Q: The target is a thiamine pyrophosphate-binding protein from Streptosporangium.

Target sequence: MDVIAARETERTPVLAEEVFAAGYDFITGVPDSHLAGFLSGLAEHPRAADRYLPGTREDNCVALAAGAYLAGATPLVFMKSAGLGTCVDALTSLALVYRVPLVLMVSWAGHDGRDVPHHNVIGGPAPAVLDALGIPVLRCRLADPAQVAERLRAALRTARSSRIPVAVLCAPEGA

Starting binder sequence: RRRRRRRSERLSFFSPKQLEVLEELLDAIDEAIDEHGPAAAYAAFSNEVSSVFDELEEIEEEEQ

Computed backbone of the complex, before any changes:
């Protein structure tokens, strides 16, 4: 177990705490094993009781987050990259058309091509899919929670300033 | 107050007909948030949110 405690006197940010501190106040999405560390911390966080609602289908979570945004929330939607295909309609016909600045936190399965050669097709398409939809992409590594938090803050700023969805693609920790 | 002010700015891309449908839904959600908290309110209205978005799309198609 390698503990990143090079500066033991500094607190390492808890990602769930950083998400709420950034201003996200409603978190929904479809759980994914690569996000387990984040989601475990979120489920135990005191502020999640009224602000965390996991779902079963990525497209429904996007639609719900759009409704929550219109009702005054600042939502975050999490999913694995394979879920992006189900969200194309909600991301285009709802979020892009009505200028809903959703932030997607997307775990990027197979991004490095370490599986069999055919899986490079699965790992490579996420940035291209998002680019084709006109959704800006920020990248980070789940192994670096401070980077993830910084990217989520930047994504929220970009989404708000442009009034469009923004995605944060998160490379899984050491697959 | 703040939620309603932010909501007004967030609704600027909807037509007047779309706003009629949306504002009734959003007022109901707002009341449910005050009574039960945000996650419970959003869960209770999730099907209605989807149905309203379908209606907004139909209105937009008619207005085009």
């Amino acid at each position: 177990m390698d503990v990143i405690a090079a500066r033991e006197t500094e607190r390492t940010p808890v990602l769930a705490e950083e998400v709420f501190a950034a201003g996200y106040d409603f978190i929904t999405g479809v759980p994914d094993s690569h996000l387990a560390g984040f989601l475990s911390g979120l489920a135990e966080h005191p502020r999640a009781a009224d602000r965390y609602l996991p779902g079963t289908r990525e497209d429904n979570c996007v639609a719900l987050a759009a409704g929550a945004y219109l009702a005054g929330a600042t939502p975050l939607v999490f999913m694995k990259s394979a879920g992006l295909g189900t969200c194309v309609d909600a991301l285009t016909s709802l979020a892009l058309v009505y200028r809903v600045p959703l932030v997607l936190m997307v775990s990027w399965a197979g991004h490095d091509g370490r599986d069999v050669p055919h899986h490079n097709v699965i790992g490579g398409p996420a940035p291209a899919v998002l680019d084709a939809l006109g959704i800006p992409v920020l990248r980070c590594r789940l192994a670096d929670p401070a980077q993830v938090a910084e990217r989520l803050r930047a994504a929220l700023r970009t989404a708000r300033s442009s009034r469009i969805p923004v995605a944060v693609l998160c490379a899984p920790e050491g697959a | 107050r703040r939620r309603r002010r932010r909501r007004s700015e967030r609704l600027s891309f909807f037509s007047p007909k779309q706003l009629e449908v949306l504002e009734e839904l959003l007022d109901a959600i707002d009341e449910a948030i005050d009574e039960h908290g945000p996650a419970a309110a959003y869960a209770a209205f999730s099907n209605e949110v989807s149905s309203v978005f379908d209606e907004l799309e139909e209105i937009e198609e008619e207005e085009q």

A: All structures and binding outcomes here are computed, not measured.

Q: With the starting binder as the template, what does glycine in place of its Glu60 do?

A: Glu60, in the binder's third helix, hydrogen-bonds to the target's Tyr98. The mutation is predicted to be tolerated, and the template stays. Glycine makes no lasting contact, which suggests that this hydrogen bond contributes little.

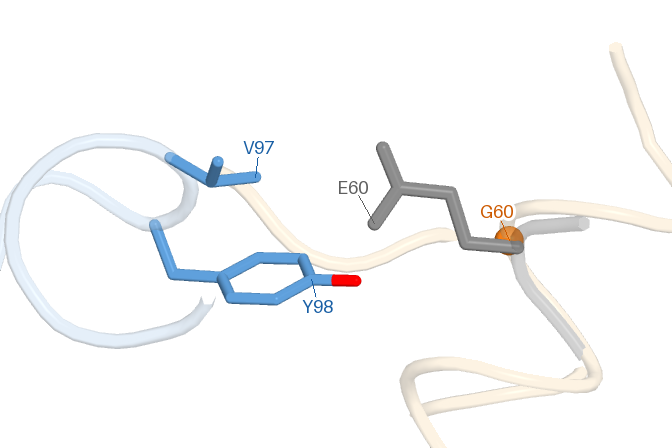
Glycine in place of Glu60 near the target's Val97 and Tyr98, with the old side chain gray, the new residue orange and target residues blue. In every panel, a dashed line is a polar contact in that particular model; some don't hold up in repeat predictions, and the text doesn't count them.

Q: What about tryptophan in place of the binder's Arg10?

A: Arg10, in the first helix, hydrogen-bonds to the backbone of the target's Tyr69, Gly72 and Ala73, and rests against the first two. The result is a large predicted loss. Tryptophan lies against the target's Tyr69 and Leu70 without those bonds, and other contacts shift, with the binder's Gln18 leaving the target's Tyr98. Arginine can donate hydrogen bonds to several backbone oxygens at once, which an indole ring probably cannot replace.

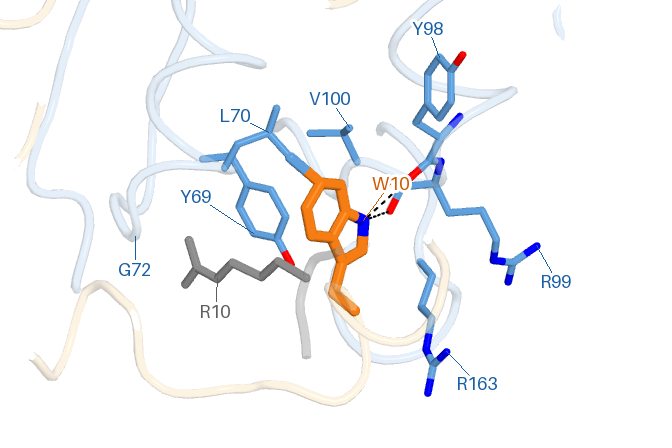
Tryptophan in place of Arg10, with the target's Tyr69, Leu70, Gly72 and Arg163.

Q: And lysine in place of the binder's Ala39?

A: Ala39, in the third helix, touches the target's Asp50 and Arg51 and shares a backbone-to-backbone hydrogen bond with Asp50. Lysine is predicted to strengthen binding, so this mutant becomes the template. The bond survives, and the longer side chain lies along the target's Asp50, Tyr52 and Leu53. That reach likely helps, as may a positive charge near Asp50, although no salt bridge appears.

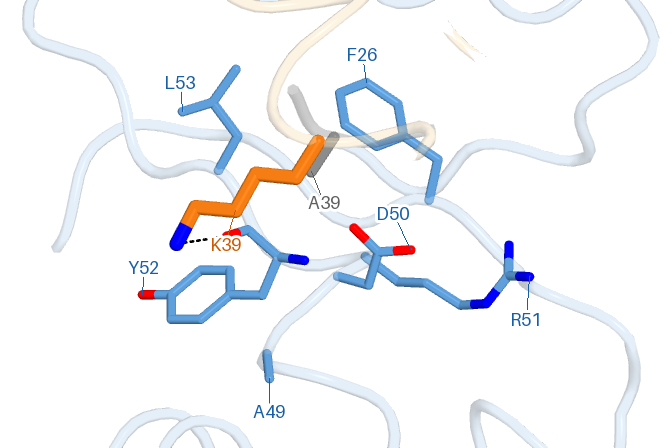
Lysine in place of Ala39, beside the target's Asp50, Arg51, Tyr52 and Leu53.

Q: How does the binder fare with leucine in place of Arg6, valine in place of Leu11, leucine in place of Pro38 and aspartate in place of Glu57?

A: On the target, Arg6 grazes Gly72, Leu11 sits against Leu70, Pro38 meets Asp50 and Arg51, and Glu57 brushes Ser93. This mutant is predicted to bind far more weakly. Leu6, Leu38 and Asp57 all gain contacts, with the target's Gly72, Phe26 and Tyr98 respectively, but the shorter Val11 scarcely reaches Leu70. That thinner packing may matter, though no single mutation can be blamed.

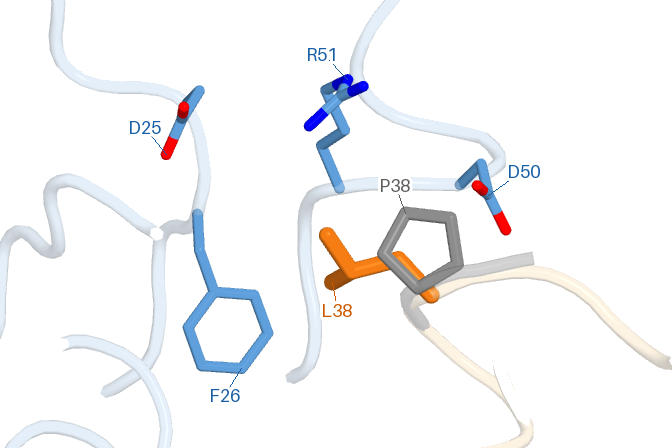
Leucine in place of Pro38, near the target's Phe26, Asp50 and Arg51.

Q: Suppose the binder has tyrosine in place of Phe13, glutamate in place of Lys39, valine in place of Ala43 and arginine in place of Glu57?

A: Phe13, in a loop, lies against the target's Tyr98, Arg99 and Arg163. Lys39 spans the target's Asp50, Tyr52 and Leu53, Ala43 touches Leu53, and Glu57 skims Ser93. The set is computed to be strongly unfavorable. Tyr13 and Val43 keep their partners and Arg57 makes only glancing contacts, while Glu39 loses the backbone bond and touches Asp50 alone. Repulsion between those two acids is a plausible cause, but it is not isolated here.

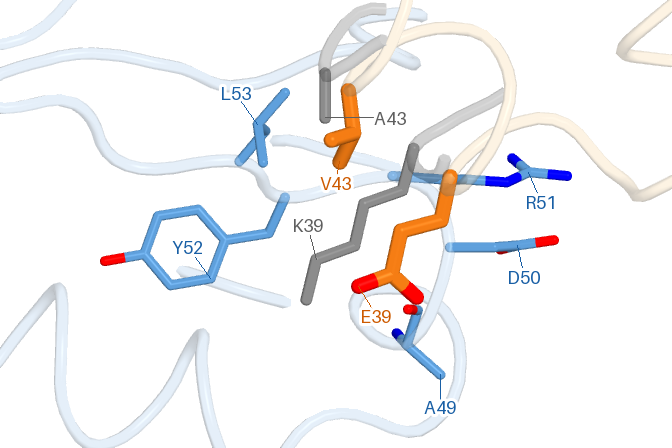
Glutamate in place of Lys39 and valine in place of Ala43, by the target's Asp50, Tyr52 and Leu53.

Q: What happens with asparagine in place of the binder's Ser50?

A: This third-helix serine only just reaches the target's Ala63. Predicted binding is about the same, and the template is kept. Asparagine brushes the target's Asn60 and Ala63, apparently too lightly to matter.

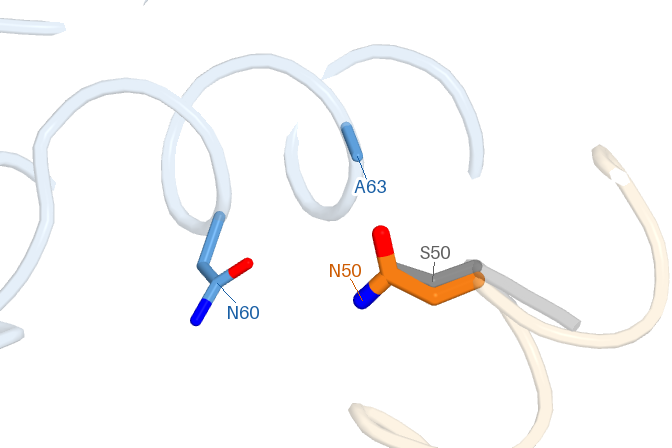
Asparagine in place of Ser50, near the target's Asn60 and Ala63.

Q: And phenylalanine in place of the binder's Lys39?

A: Lys39 holds the backbone bond to the target's Asp50 and also touches Tyr52 and Leu53. Phenylalanine is predicted to weaken binding greatly. It meets the same three residues, but the bond disappears, the binder's Pro38 leaves Asp50, and its Tyr42 and Val49 leave the target's Leu64. The rigid ring may nudge the third helix out of position.

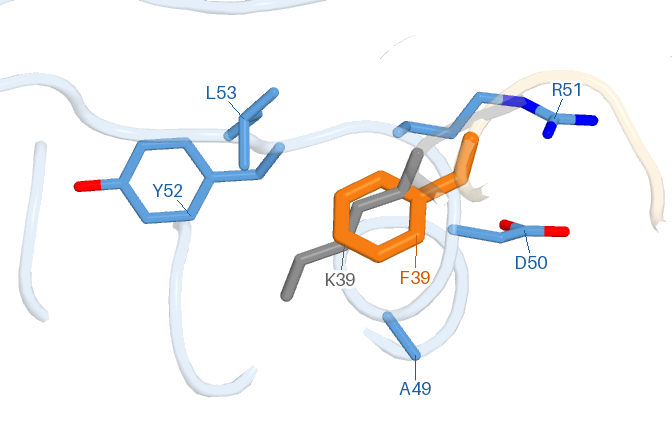
Phenylalanine in place of Lys39, beside the target's Asp50, Tyr52 and Leu53.

Q: What does isoleucine in place of the binder's Pro38 do?

A: Pro38 sits near the start of the third helix, against the target's Asp50 and Arg51. There is no clear predicted gain or loss, so the template keeps proline. Isoleucine retains both contacts and, unlike proline, has a backbone NH to donate. The backbones of binder residues 38 and 39 each gain a hydrogen bond to Asp50, perhaps worth little because they compete with water.

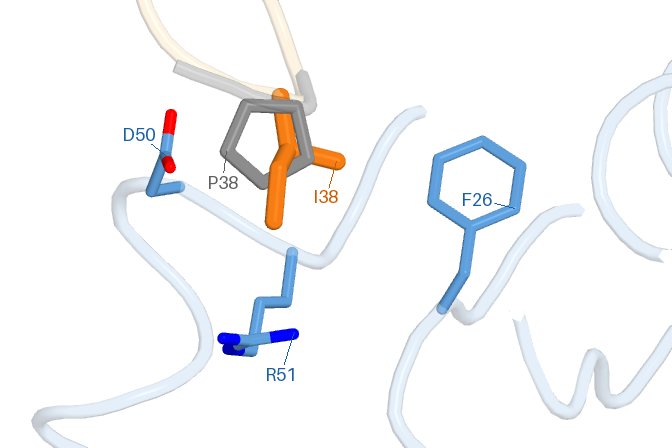
Isoleucine in place of Pro38, with the target's Phe26, Asp50 and Arg51.

Q: What if the binder carries arginine in place of Phe13, alanine in place of Leu26, leucine in place of Lys39 and alanine in place of Ser46?

A: On the target, Phe13 touches Tyr98, Arg99 and Arg163, the second helix's Leu26 covers Leu70 and Ala71, Lys39 grips the Asp50 loop region, and Ser46 meets Leu64. The combination is predicted to be severely damaging. No reliable arrangement of the complex emerges, so contacts cannot explain why. Placing arginine near two target arginines and trimming the hydrophobic Leu26 are both possible causes.

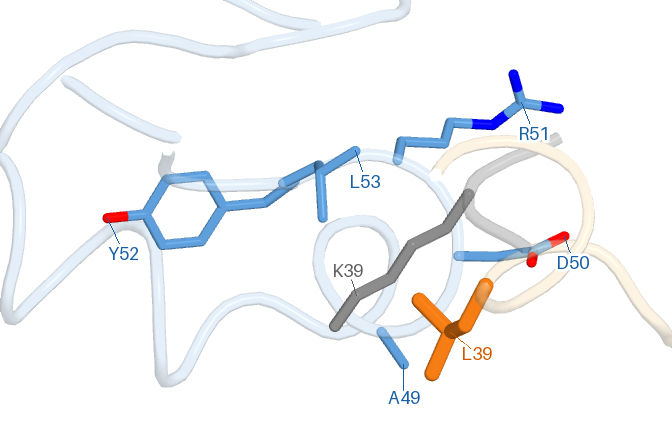
Leucine in place of Lys39, overlaid on the template's pose near the target's Asp50, Tyr52 and Leu53.

Q: How about leucine in place of the binder's Phe13, tryptophan in place of Lys39, arginine in place of Leu56 and aspartate in place of Glu60?

A: Phe13 lies by the target's Tyr98 and two arginines, and Lys39 by its Asp50, Tyr52 and Leu53. Leu56 grazes the target's Tyr98, and Glu60 hydrogen-bonds to it. Together they bring a large predicted loss, with a binding position too uncertain to read. Tryptophan might disturb position 39 as phenylalanine seems to, but the other mutations could contribute.

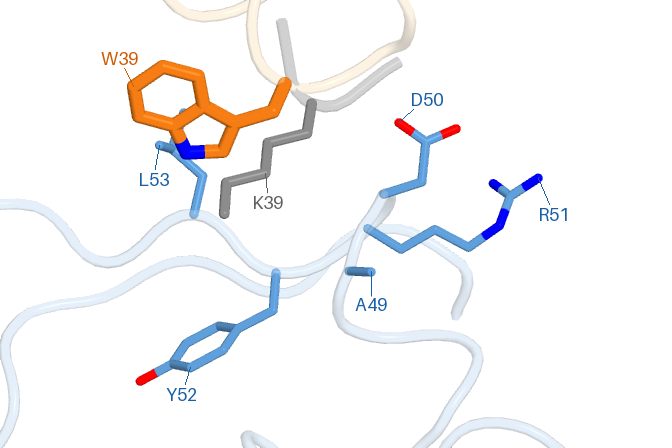
Tryptophan in place of Lys39, overlaid on the template's pose by the target's Asp50, Tyr52 and Leu53.

Q: What comes of isoleucine in place of the binder's Pro38, alanine in place of Ser46, isoleucine in place of Val49 and arginine in place of Glu60?

A: All four lie in the third helix. Pro38 touches the target's Asp50 and Arg51, Ser46 and Val49 both meet its Leu64, and Glu60 bonds to its Tyr98. The mutant is predicted to bind more tightly and becomes the template, with all four mutations. The backbones of Ile38 and Lys39 gain bonds to Asp50, Ala46 eases away from Leu64 while Ile49 stays on it, and Arg60 rests against the target's Val97. Ile38 alone made little difference, so the benefit probably needs at least one of the others. Alanine's preference for helices or isoleucine's extra bulk at 49 could play a part.

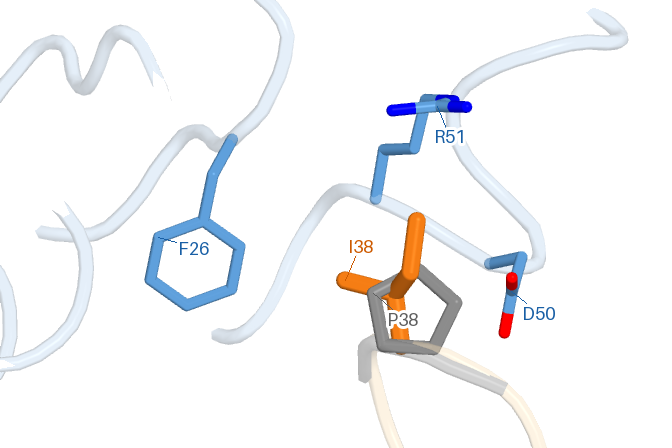
Isoleucine in place of Pro38, beside the target's Phe26, Asp50 and Arg51.

Q: Consider leucine in place of the binder's Arg3, aspartate in place of Glu9, leucine in place of Phe53 and isoleucine in place of Arg60.

A: Arg3 and Glu9 lightly touch the target's Ala71 and Arg163 respectively, and Arg60 meets its Val97. Phe53 nestles among the target's Ala63, Ala66, Gly67, Leu70 and Leu94. These mutations are predicted to weaken binding sharply. Leu3 has no stable contact, Asp9 forms a salt bridge with Arg163, and Ile60 moves to the target's Tyr98. Leu53 keeps only Ala63 and Leu94. Small target residues leave room for a broad ring, so underfilling that hollow is a likely, though unproven, cause.

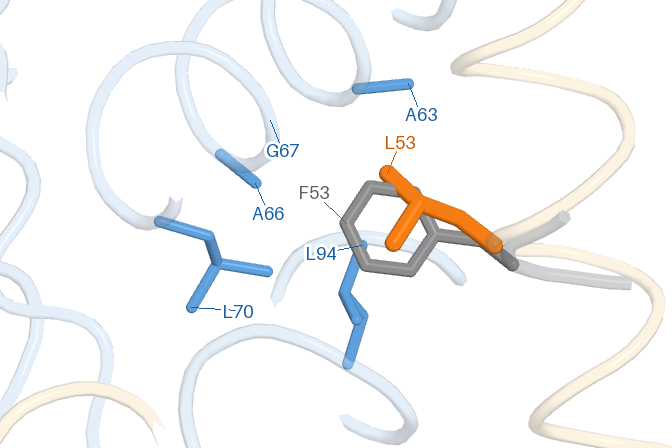
Leucine in place of Phe53, among the target's Ala63, Ala66, Gly67, Leu70 and Leu94.

Q: And alanine in place of the binder's Ser51?

A: Ser51, in the third helix, has no lasting contact with the target. The mutation is computed to be neutral and is not carried forward. Alanine makes no contact either, as fits a position outside the interface.

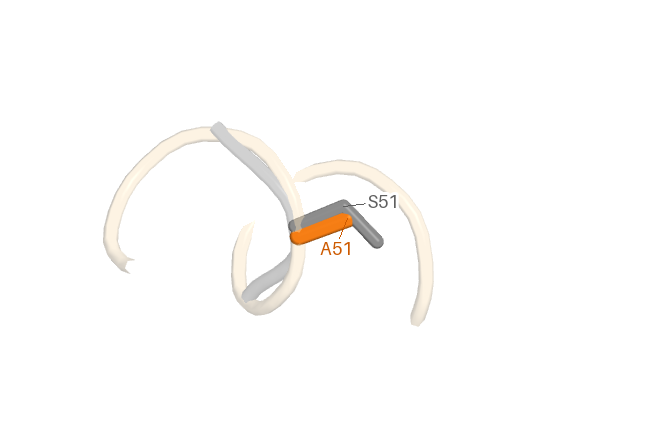
Alanine in place of Ser51, with no target residue close enough to draw.

Q: What about arginine in place of the binder's Lys39?

A: Lys39 now bonds through its backbone to both the backbone and side chain of the target's Asp50, and touches Tyr52 and Leu53. Arginine is predicted to be tolerated, with no clear advantage, so lysine stays. It keeps the Asp50 bonds and the Leu53 contact, and trades packing on Tyr52 for a hydrogen bond to that residue's backbone. Either long, flexible, positive side chain seems to suit this spot.

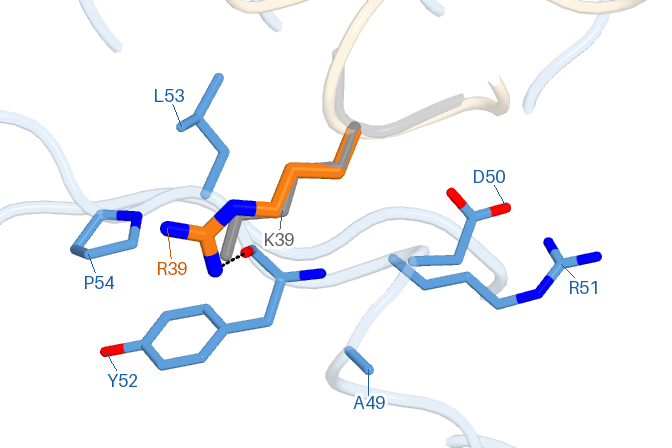
Arginine in place of Lys39, near the target's Asp50, Tyr52 and Leu53.

Q: How does the binder do with tyrosine in place of Arg3, asparagine in place of Ile38, lysine in place of Ala46 and tyrosine in place of Leu56?

A: Ile38 bonds through its backbone to the target's Asp50, while Arg3, Ala46 and Leu56 skim the target's Ala71, Leu64 and Tyr98 respectively. The mutant is computed to be highly unfavorable. It settles into no dependable pose, leaving the cause open. One guess is that a long, charged lysine fits poorly beside the nonpolar Leu64.

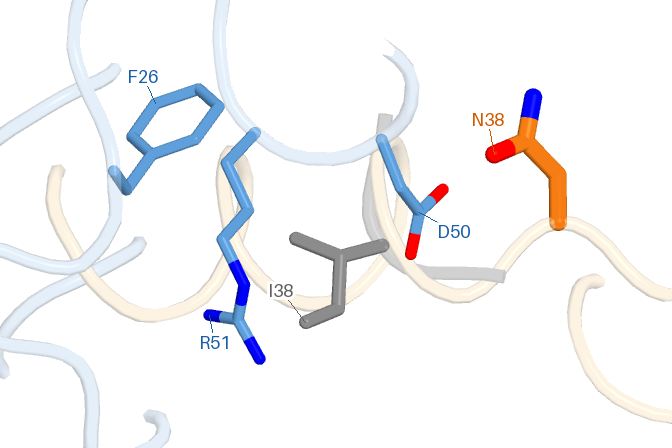
Asparagine in place of Ile38, overlaid on the template's pose near the target's Phe26, Asp50 and Arg51.

Q: What does alanine in place of the binder's Leu11 do?

A: Leu11 presses from the first helix onto the target's Leu70. Alanine gives a predicted loss. It hardly reaches Leu70, and new hydrogen bonds from the binder's Arg6 and Arg10, to the target's Gly72 and Arg163, do not appear to compensate. As the valine mutant hinted, this position likely needs leucine's length.

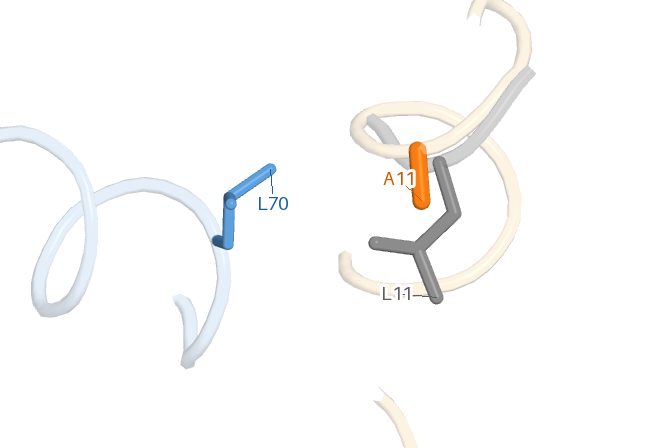
Alanine in place of Leu11, next to the target's Leu70.

Q: And aspartate in place of the binder's Phe13?

A: The ring lies against the target's Tyr98, Arg99 and Arg163. Predicted binding is essentially unchanged, and the template stands. Aspartate still touches Tyr98 and Arg99 and forms salt bridges with both arginines, so charge pairing may make up for the ring.

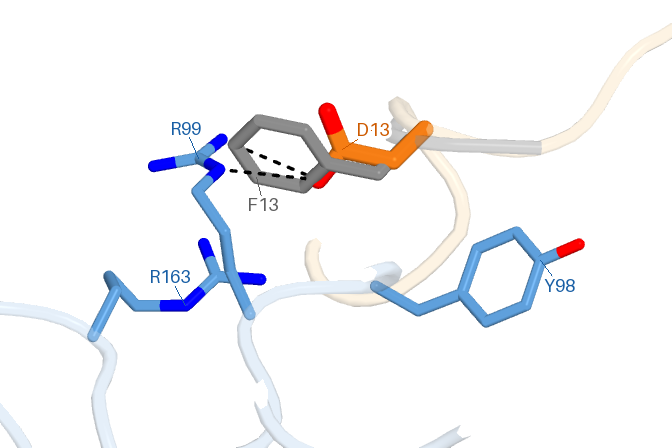
Aspartate in place of Phe13, with the target's Tyr98, Arg99 and Arg163.

Q: Which design is best overall?

A: It is the template with isoleucine in place of Pro38, lysine in place of Ala39, alanine in place of Ser46, isoleucine in place of Val49 and arginine in place of Glu60. It is predicted to bind far more tightly than the starting binder, and its modelled interface is confident.

Final sequence: RRRRRRRSERLSFFSPKQLEVLEELLDAIDEAIDEHGIKAAYAAFANEISSVFDELEEIREEEQ

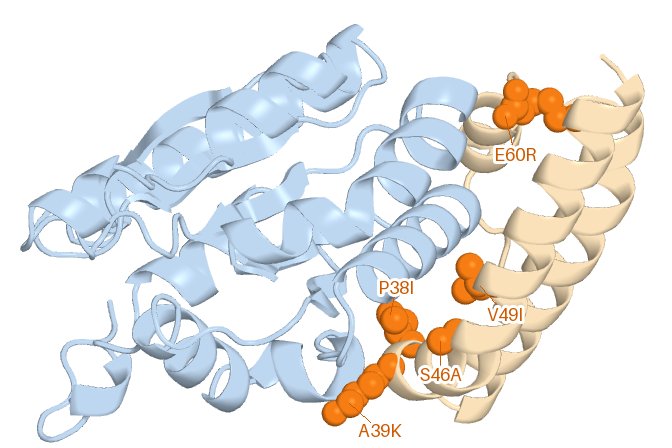
The whole final complex, with the target pale blue, the binder pale orange and side chains that differ from the start as orange spheres.

Q: What does this target want from a binder?

A: The predictions favor hydrophobic cover for the target's Leu70, supplied by the binder's Leu11, Phe14, Leu22, Leu26 and Phe53. The binder's Tyr42 and Ile49 similarly cover the target's Leu64. Of these, only Leu11 is varied alone, though a grouped mutant supports keeping the ring at 53.

For polar contacts, they favor arginine at binder position 10, bonding to the target's backbone, and lysine or arginine at 39, with its own backbone bonded to the target's Asp50. Binder position 13 accepts phenylalanine or aspartate, and positions 38, 50, 51 and 60 each tolerate a single substitution.

They disfavor tryptophan at binder position 10, phenylalanine at 39 and a shortened side chain at 11. Less certainly, they argue against an acid at 39 or a smaller residue at 53. Extra hydrogen bonds or salt bridges do not reliably bring a predicted gain, especially when hydrophobic packing is lost.